User: Which surface does this nanobody cover on its target, a heavy-metal-associated domain-containing protein from Mucilaginibacter?

Target: MAASKTILFKTSMKCAGCVASVTPGLDALKEVRSWKADVSGAEKTLTVDAEETAIPIVVAVLEKVGFKAERIS

Starting nanobody: EVQLAESGGGLVEPGGSLRLSCAASGRTSSIDDMGWGRQAPGKQRELVATIDRDGEGYYVDSVKGRFTISRDNAKNTVYLQMNSLKPEDTAVYYCNALSILSPGIYSHSWGQGTQVTVSS

The predicted pose of the binder on its target:
Amino acid sequence: MAASKTILFKTSMKCAGCVASVTPGLDALKEVRSWKADVSGAEKTLTVDAEETAIPIVVAVLEKVGFKAERIS
Amino acid sequence: EVQLAESGGGLVEPGGSLRLSCAASGRTSSIDDMGWGRQAPGKQRELVATIDRDGEGYYVDSVKGRFTISRDNAKNTVYLQMNSLKPEDTAVYYCNALSILSPGIYSHSWGQGTQVTVSS
Repeated sequence: MAASKTILFKTSMKCAGCVASVTPGLDALKEVRSWKADVSGAEKTLTVDAEETAIPIVVAVLEKVGFKAERIS
Repeated sequence: EVQLAESGGGLVEPGGSLRLSCAASGRTSSIDDMGWGRQAPGKQRELVATIDRDGEGYYVDSVKGRFTISRDNAKNTVYLQMNSLKPEDTAVYYCNALSILSPGIYSHSWGQGTQVTVSS
């Protein structure tokens, strides 16, 4: 299935600088149609609209720069 | 949410020109930067050009002097004028928008892409 799906991750990103560090890796993935990072609250989340095949790649992008990502949806 | 619709792609000979357009709709008041990326076969998507709210454009070295990005904030539309096109410019070109929804909440959206083919 090539259609994109909305996936929610709990992450260890803390601030705007953390979001900036993952931005190049996320934006390189054509399978990701959009993403939203919310580091404003206690729970740090990344919401991704992407093909299902991108899920492990998104996790790897965050891990490469030192952040955890756990799918919760 | 922001939806992006690209147009203007096509087939052109080396040395030719194309003008891409991308219209944003939805939550457009939160858009800060707009821009273009491209993905050639077998490669990752790469940045081409971005433009901020003030109209300041930024370009990767491979397109400097040949491509011009511009923006019509009233229409929420970004344009890419591509001159002196080369076969290595062949790619799917994607529009993007960076939105800052509130402090600490950031979003990037990408369009579906428009094909540009430069071939003799």

Expert: It covers the target's strand from Arg33 to Asp38, the flanking loops, and helical residues including Ala16, Val19 and Asp27. The binder's CDR3 loop pairs with that strand, backbone to backbone, while framework Gln39, Gln44 and Arg45 meet the region around target Ala28 and Lys30. Numbering is sequential along each chain, not by an antibody scheme. All structures and outcomes here are computed, not measured in a lab. Each variant is compared with the template, the best design so far.

User: Does Ser107Tyr in CDR3 make the binder stick better?

Expert: Yes, predicted binding improves, and this becomes the template. Serine hydrogen-bonds to the backbone of target Trp35 and touches Lys36. Tyrosine gives up that bond and lies against Ser34 and Lys36, so its larger side chain may compensate by covering more of the strand.

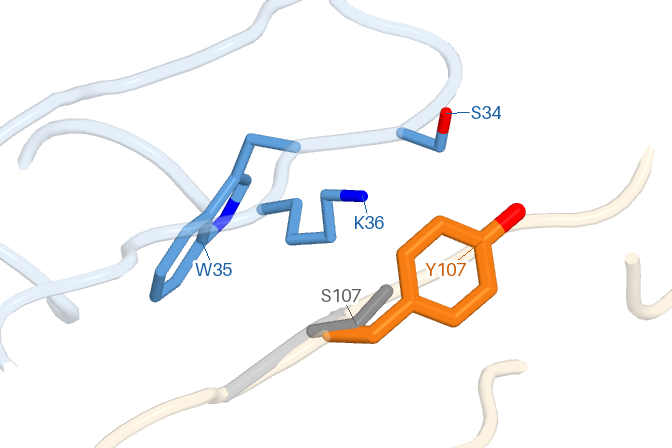
Ser107Tyr beside target Ser34, Trp35 and Lys36, with the old side chain gray, the new one orange and target residues blue. The close-ups each come from a single predicted structure, whose polar contacts are dashed; only those that persist from model to model count as bonds in the text.

User: Would dropping Tyr107Phe+His108Gly mean missing a better binder?

Expert: No, predicted binding declines sharply. The template's His108 hydrogen-bonds to target Asp27 and rests on Trp35, which glycine has no side chain to do. That may matter, but the variant has no reliable modelled placement, and the two swaps cannot be separated.

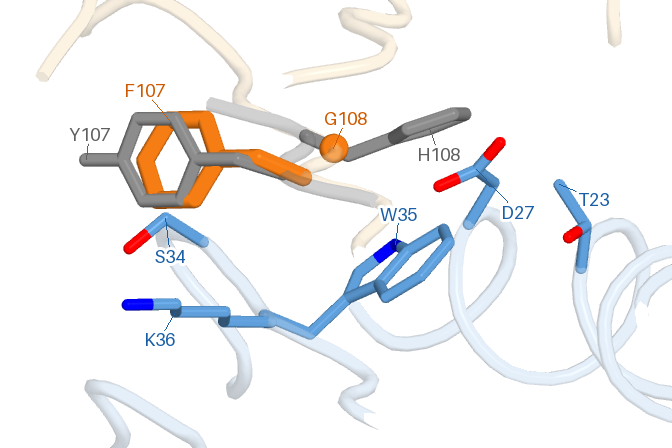
Tyr107Phe+His108Gly with target Asp27, Ser34, Trp35 and Lys36.

User: Should I prioritize Gly104Ser+His108Trp?

Expert: No, expected binding falls steeply. In the template, Gly104 makes a backbone hydrogen bond with target Val39. Tryptophan could be too bulky for the histidine's place by Asp27, but the prediction settles on no clear arrangement, so either swap could be responsible.

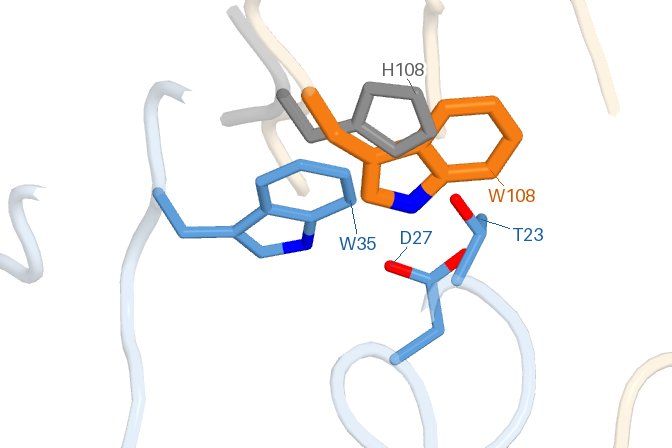
His108Trp with target Thr23, Asp27 and Trp35.

User: Does Gly104Gln strengthen binding?

Expert: No, it is predicted to weaken it. Glutamine keeps the backbone bond to target Val39 and adds contact with Val39 and Ser40, while binder Ile105 also reaches Ser40. These gains do not explain the decline.

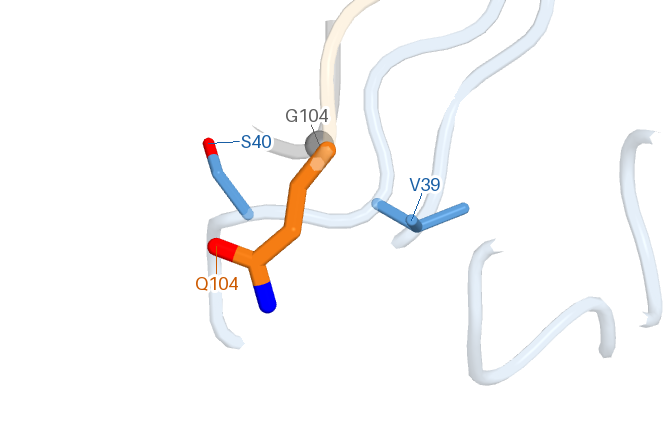
Gly104Gln with target Val39 and Ser40.

User: Would I lose anything by skipping Tyr107Met+Ser109Gly?

Expert: No, modelled binding is much weaker. The ring over target Ser34 and Lys36 gives way to a flexible chain, and Ser109, which only grazes Arg33 and Ser34, becomes glycine. Both could loosen the loop, though no dependable bound structure emerges to show it.

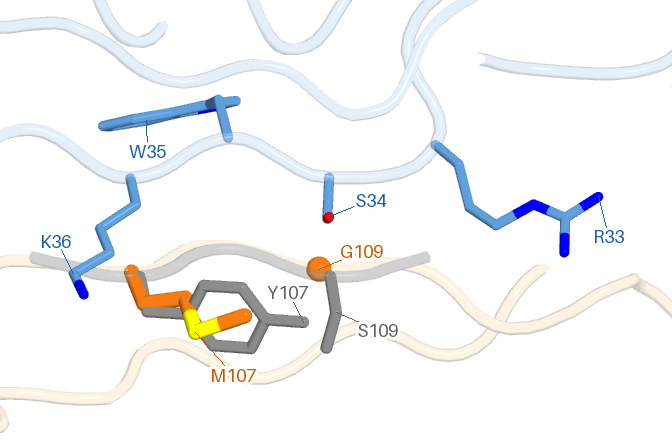
Tyr107Met+Ser109Gly with target Arg33, Ser34, Trp35 and Lys36.

User: Does Ile105His deserve priority?

Expert: No, predicted binding falls a long way. Isoleucine sits against target Lys36 and Asp38, whereas the histidine variant cannot be placed with confidence. Perhaps a polar ring suits this spot less than a branched aliphatic side chain, which also favors a strand shape.

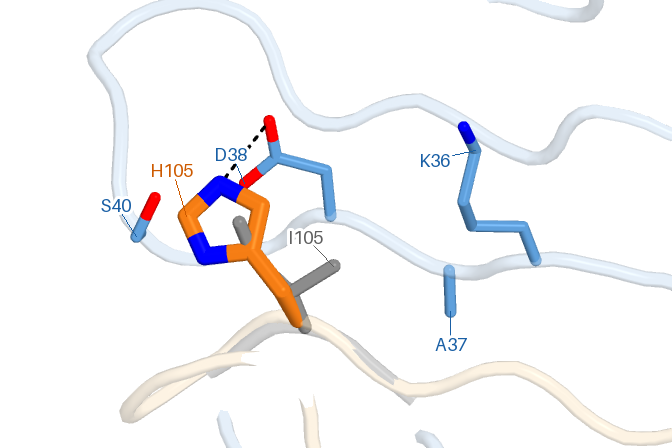
Ile105His with target Lys36, Ala37, Asp38 and Ser40.

User: Does Ile105Val+Tyr106Phe give a tighter binder?

Expert: Yes, computed binding improves, and both swaps enter the template. Valine retains the contacts with target Lys36 and Asp38. Phenylalanine, like tyrosine, lies on Ala16 and Val19 and bonds to Ala37 through its backbone. Shedding the hydroxyl may suit that nonpolar patch, but neither swap can be credited alone. The gain comes despite binder Trp110 losing its hydrogen bond to target Asp27.

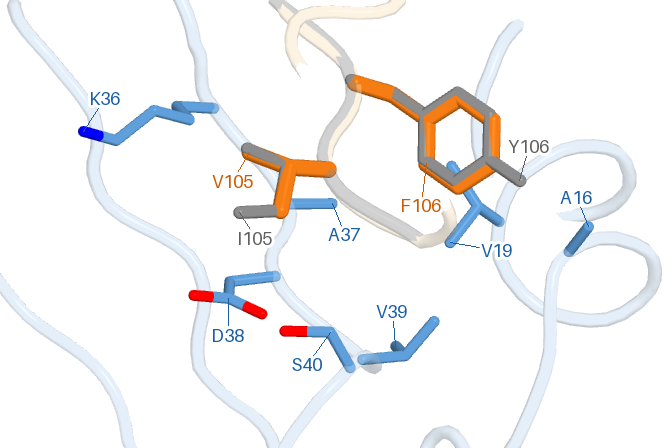
Ile105Val+Tyr106Phe with target Ala16, Val19, Lys36, Ala37 and Asp38.

User: I'm tempted to drop Tyr107Phe on its own. Would I miss a better binder?

Expert: No, predicted binding declines. The ring still meets target Ser34 and Lys36, though binder Gln44 loses touch with target Ala28. The hydroxyl may be useful on this polar surface, but the contacts show no specific role for it.

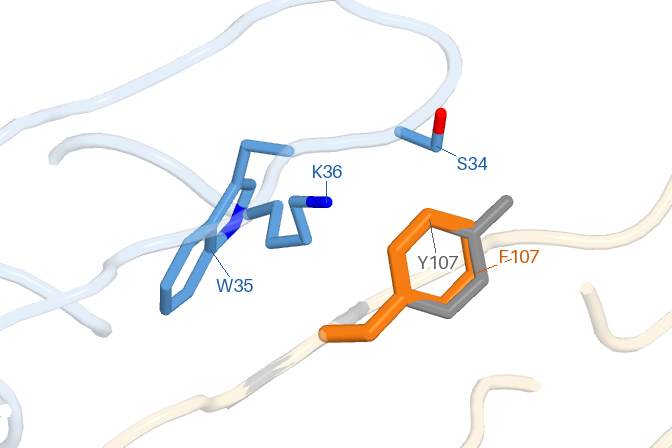
Tyr107Phe with target Ser34, Trp35 and Lys36.

User: Should Gly104Tyr+Tyr107Arg be high on my list?

Expert: No, expected binding falls. Tyr104 keeps the backbone bond and leans on target Val39 and Ser40, and binder Trp110 regains its bond to Asp27. However, Arg107 loses target Ser34 and brings a positive charge close to Lys36. Repulsion is a plausible cause, though this pair does not isolate it.

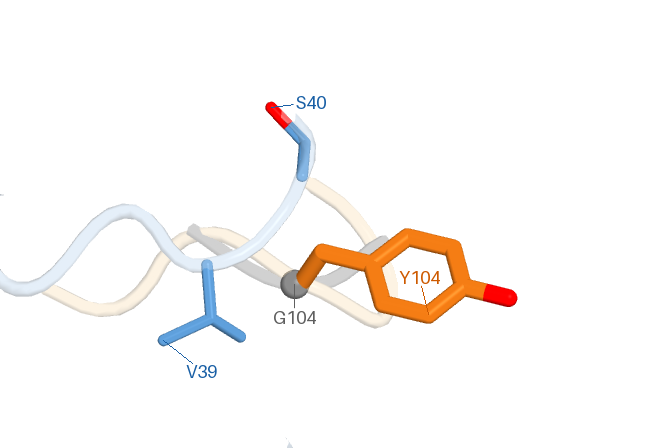
Gly104Tyr with target Val39 and Ser40.

User: Does His108Lys help the binder hold on?

Expert: Yes, predicted binding improves greatly, making this the template. Lysine preserves both the backbone bond and the packing with target Trp35, and turns the hydrogen bond to Asp27 into a salt bridge. Histidine is mostly neutral at physiological pH, so a full positive charge facing that carboxylate probably explains the gain.

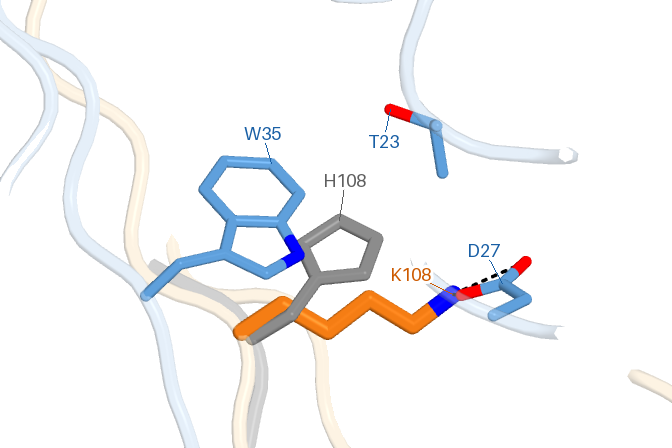
His108Lys with target Thr23, Asp27 and Trp35.

User: Would leaving out Tyr107Ile cost me a better binder?

Expert: No, it is predicted to bind about the same, so tyrosine stays. Isoleucine touches target Lys36 but not Ser34. Binder Val105 loses contact with target Lys36 and Asp38, while binder Trp110 gains contact with Arg33. The ring appears dispensable in this template.

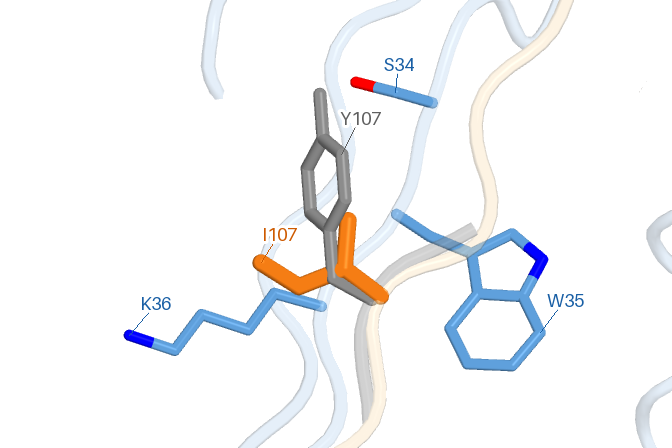
Tyr107Ile with target Ser34, Trp35 and Lys36.

User: Is there reason to prioritize Tyr107Val?

Expert: None in particular, as modelled binding is essentially unchanged. Valine also keeps target Lys36 and gives up Ser34, and binder Val105 slips off Lys36. Valine and isoleucine both favor strands, which may offset their smaller reach.

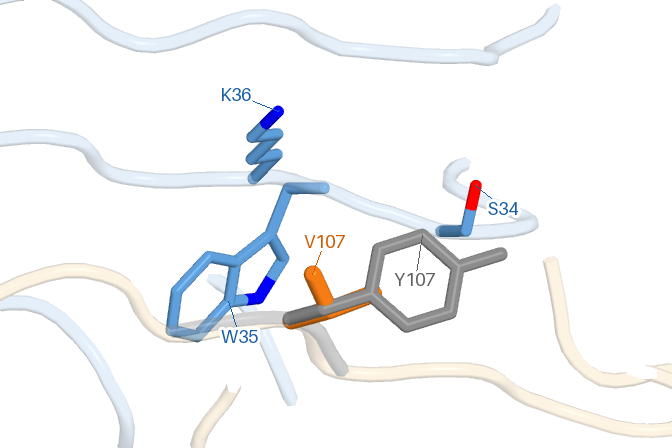
Tyr107Val with target Ser34, Trp35 and Lys36.

User: Does Phe106Ile improve the grip?

Expert: No, predicted binding stays roughly where it was. Isoleucine trades target Ala16 for Trp35, keeping Val19 and the backbone bond to Ala37. This patch seems to accept a nonpolar side chain with or without a ring.

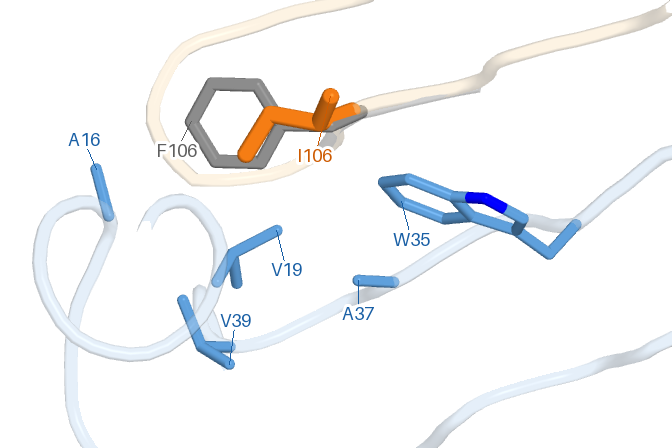
Phe106Ile with target Ala16, Val19, Trp35 and Ala37.

User: If I set aside Gly104Leu+Phe106Leu, am I passing up an improvement?

Expert: No, expected binding is about level. Leu104 adds contact with target Val39 and Ser40, while Leu106 holds Val19 but loses Ala16. Both backbone bonds survive. The swaps may each be neutral, or they may cancel out.

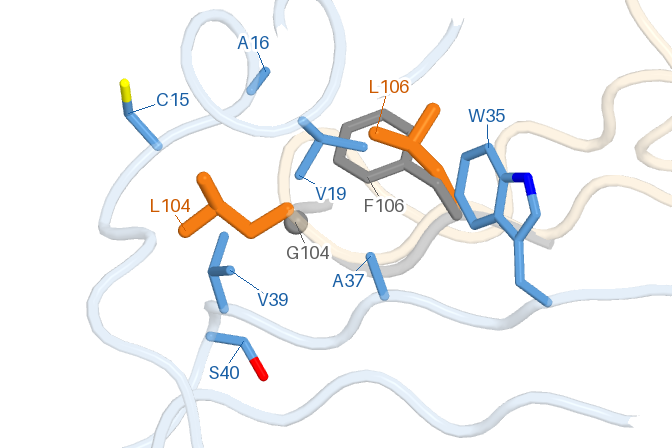
Gly104Leu+Phe106Leu with target Ala16, Val19, Ala37, Val39 and Ser40.

User: Should I favor making Val105Pro?

Expert: No, computed binding drops sharply. Proline still touches target Lys36 and Asp38, but neighboring binder Gly104 loses its backbone bond to target Val39. Proline's ring restricts the backbone and probably bends this end of the loop out of its pairing.

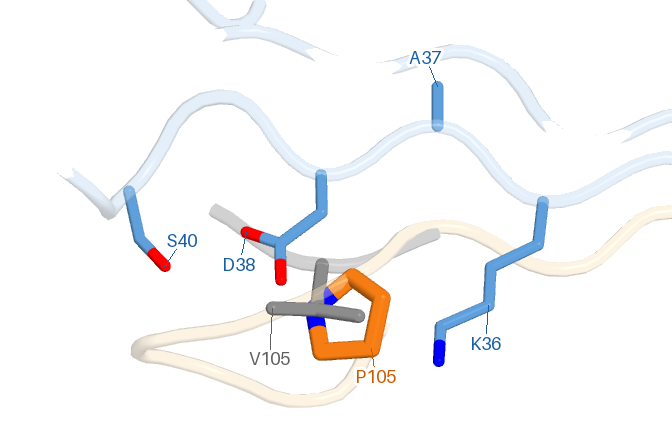
Val105Pro with target Lys36, Ala37, Asp38 and Ser40.

User: Does Pro103Arg make it stick better?

Expert: No, predicted binding hardly moves. Both residues merely brush target Ser40, so the new charge seems to have no partner.

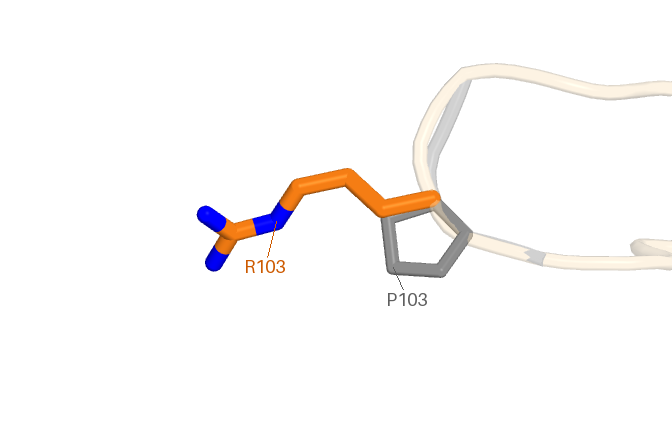
Pro103Arg, with no target residue close enough to be drawn.

User: Which design comes out best overall?

Expert: The one carrying Ile105Val+Tyr106Phe+Ser107Tyr+His108Lys, which has a confidently modelled interface and is predicted to bind far better than the starting nanobody.

Its sequence: EVQLAESGGGLVEPGGSLRLSCAASGRTSSIDDMGWGRQAPGKQRELVATIDRDGEGYYVDSVKGRFTISRDNAKNTVYLQMNSLKPEDTAVYYCNALSILSPGVFYKSWGQGTQVTVSS

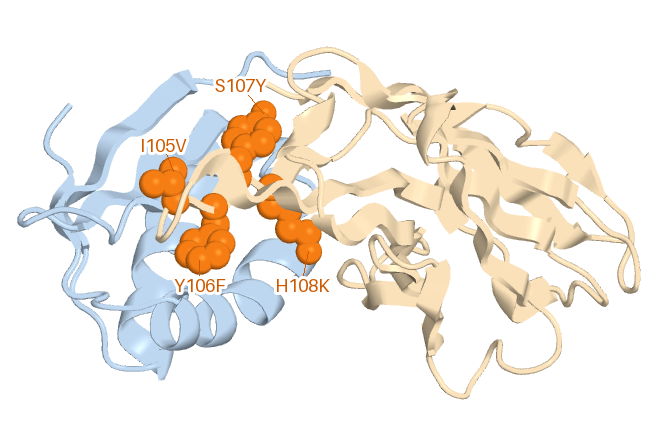
The whole final complex, with the target pale blue, the binder pale orange and side chains that differ from the start as orange spheres.

User: So what does this target want from a binder?

Expert: The predictions favor a CDR3 that runs along the target's strand, with backbone bonds from binder positions 104, 106, 108 and 110 to target Val39, Ala37, Trp35 and Arg33. Framework Gln39, Gln44, Arg45 and Leu47 support it along target Asp27 to Lys30.

The clearest side-chain preference is lysine at binder position 108, facing target Asp27. Position 106 suits a nonpolar residue against target Val19, and 105 a branched aliphatic one such as valine. At 107, tyrosine, isoleucine and valine do similarly over target Lys36, while phenylalanine does less well. Glycine is enough at 104, where no variant with added bulk brings a predicted gain.

The predictions argue against proline or histidine at 105 and glutamine at 104. Arginine at 107 and glycine or tryptophan at 108 are also suspect, though each appears only alongside another swap.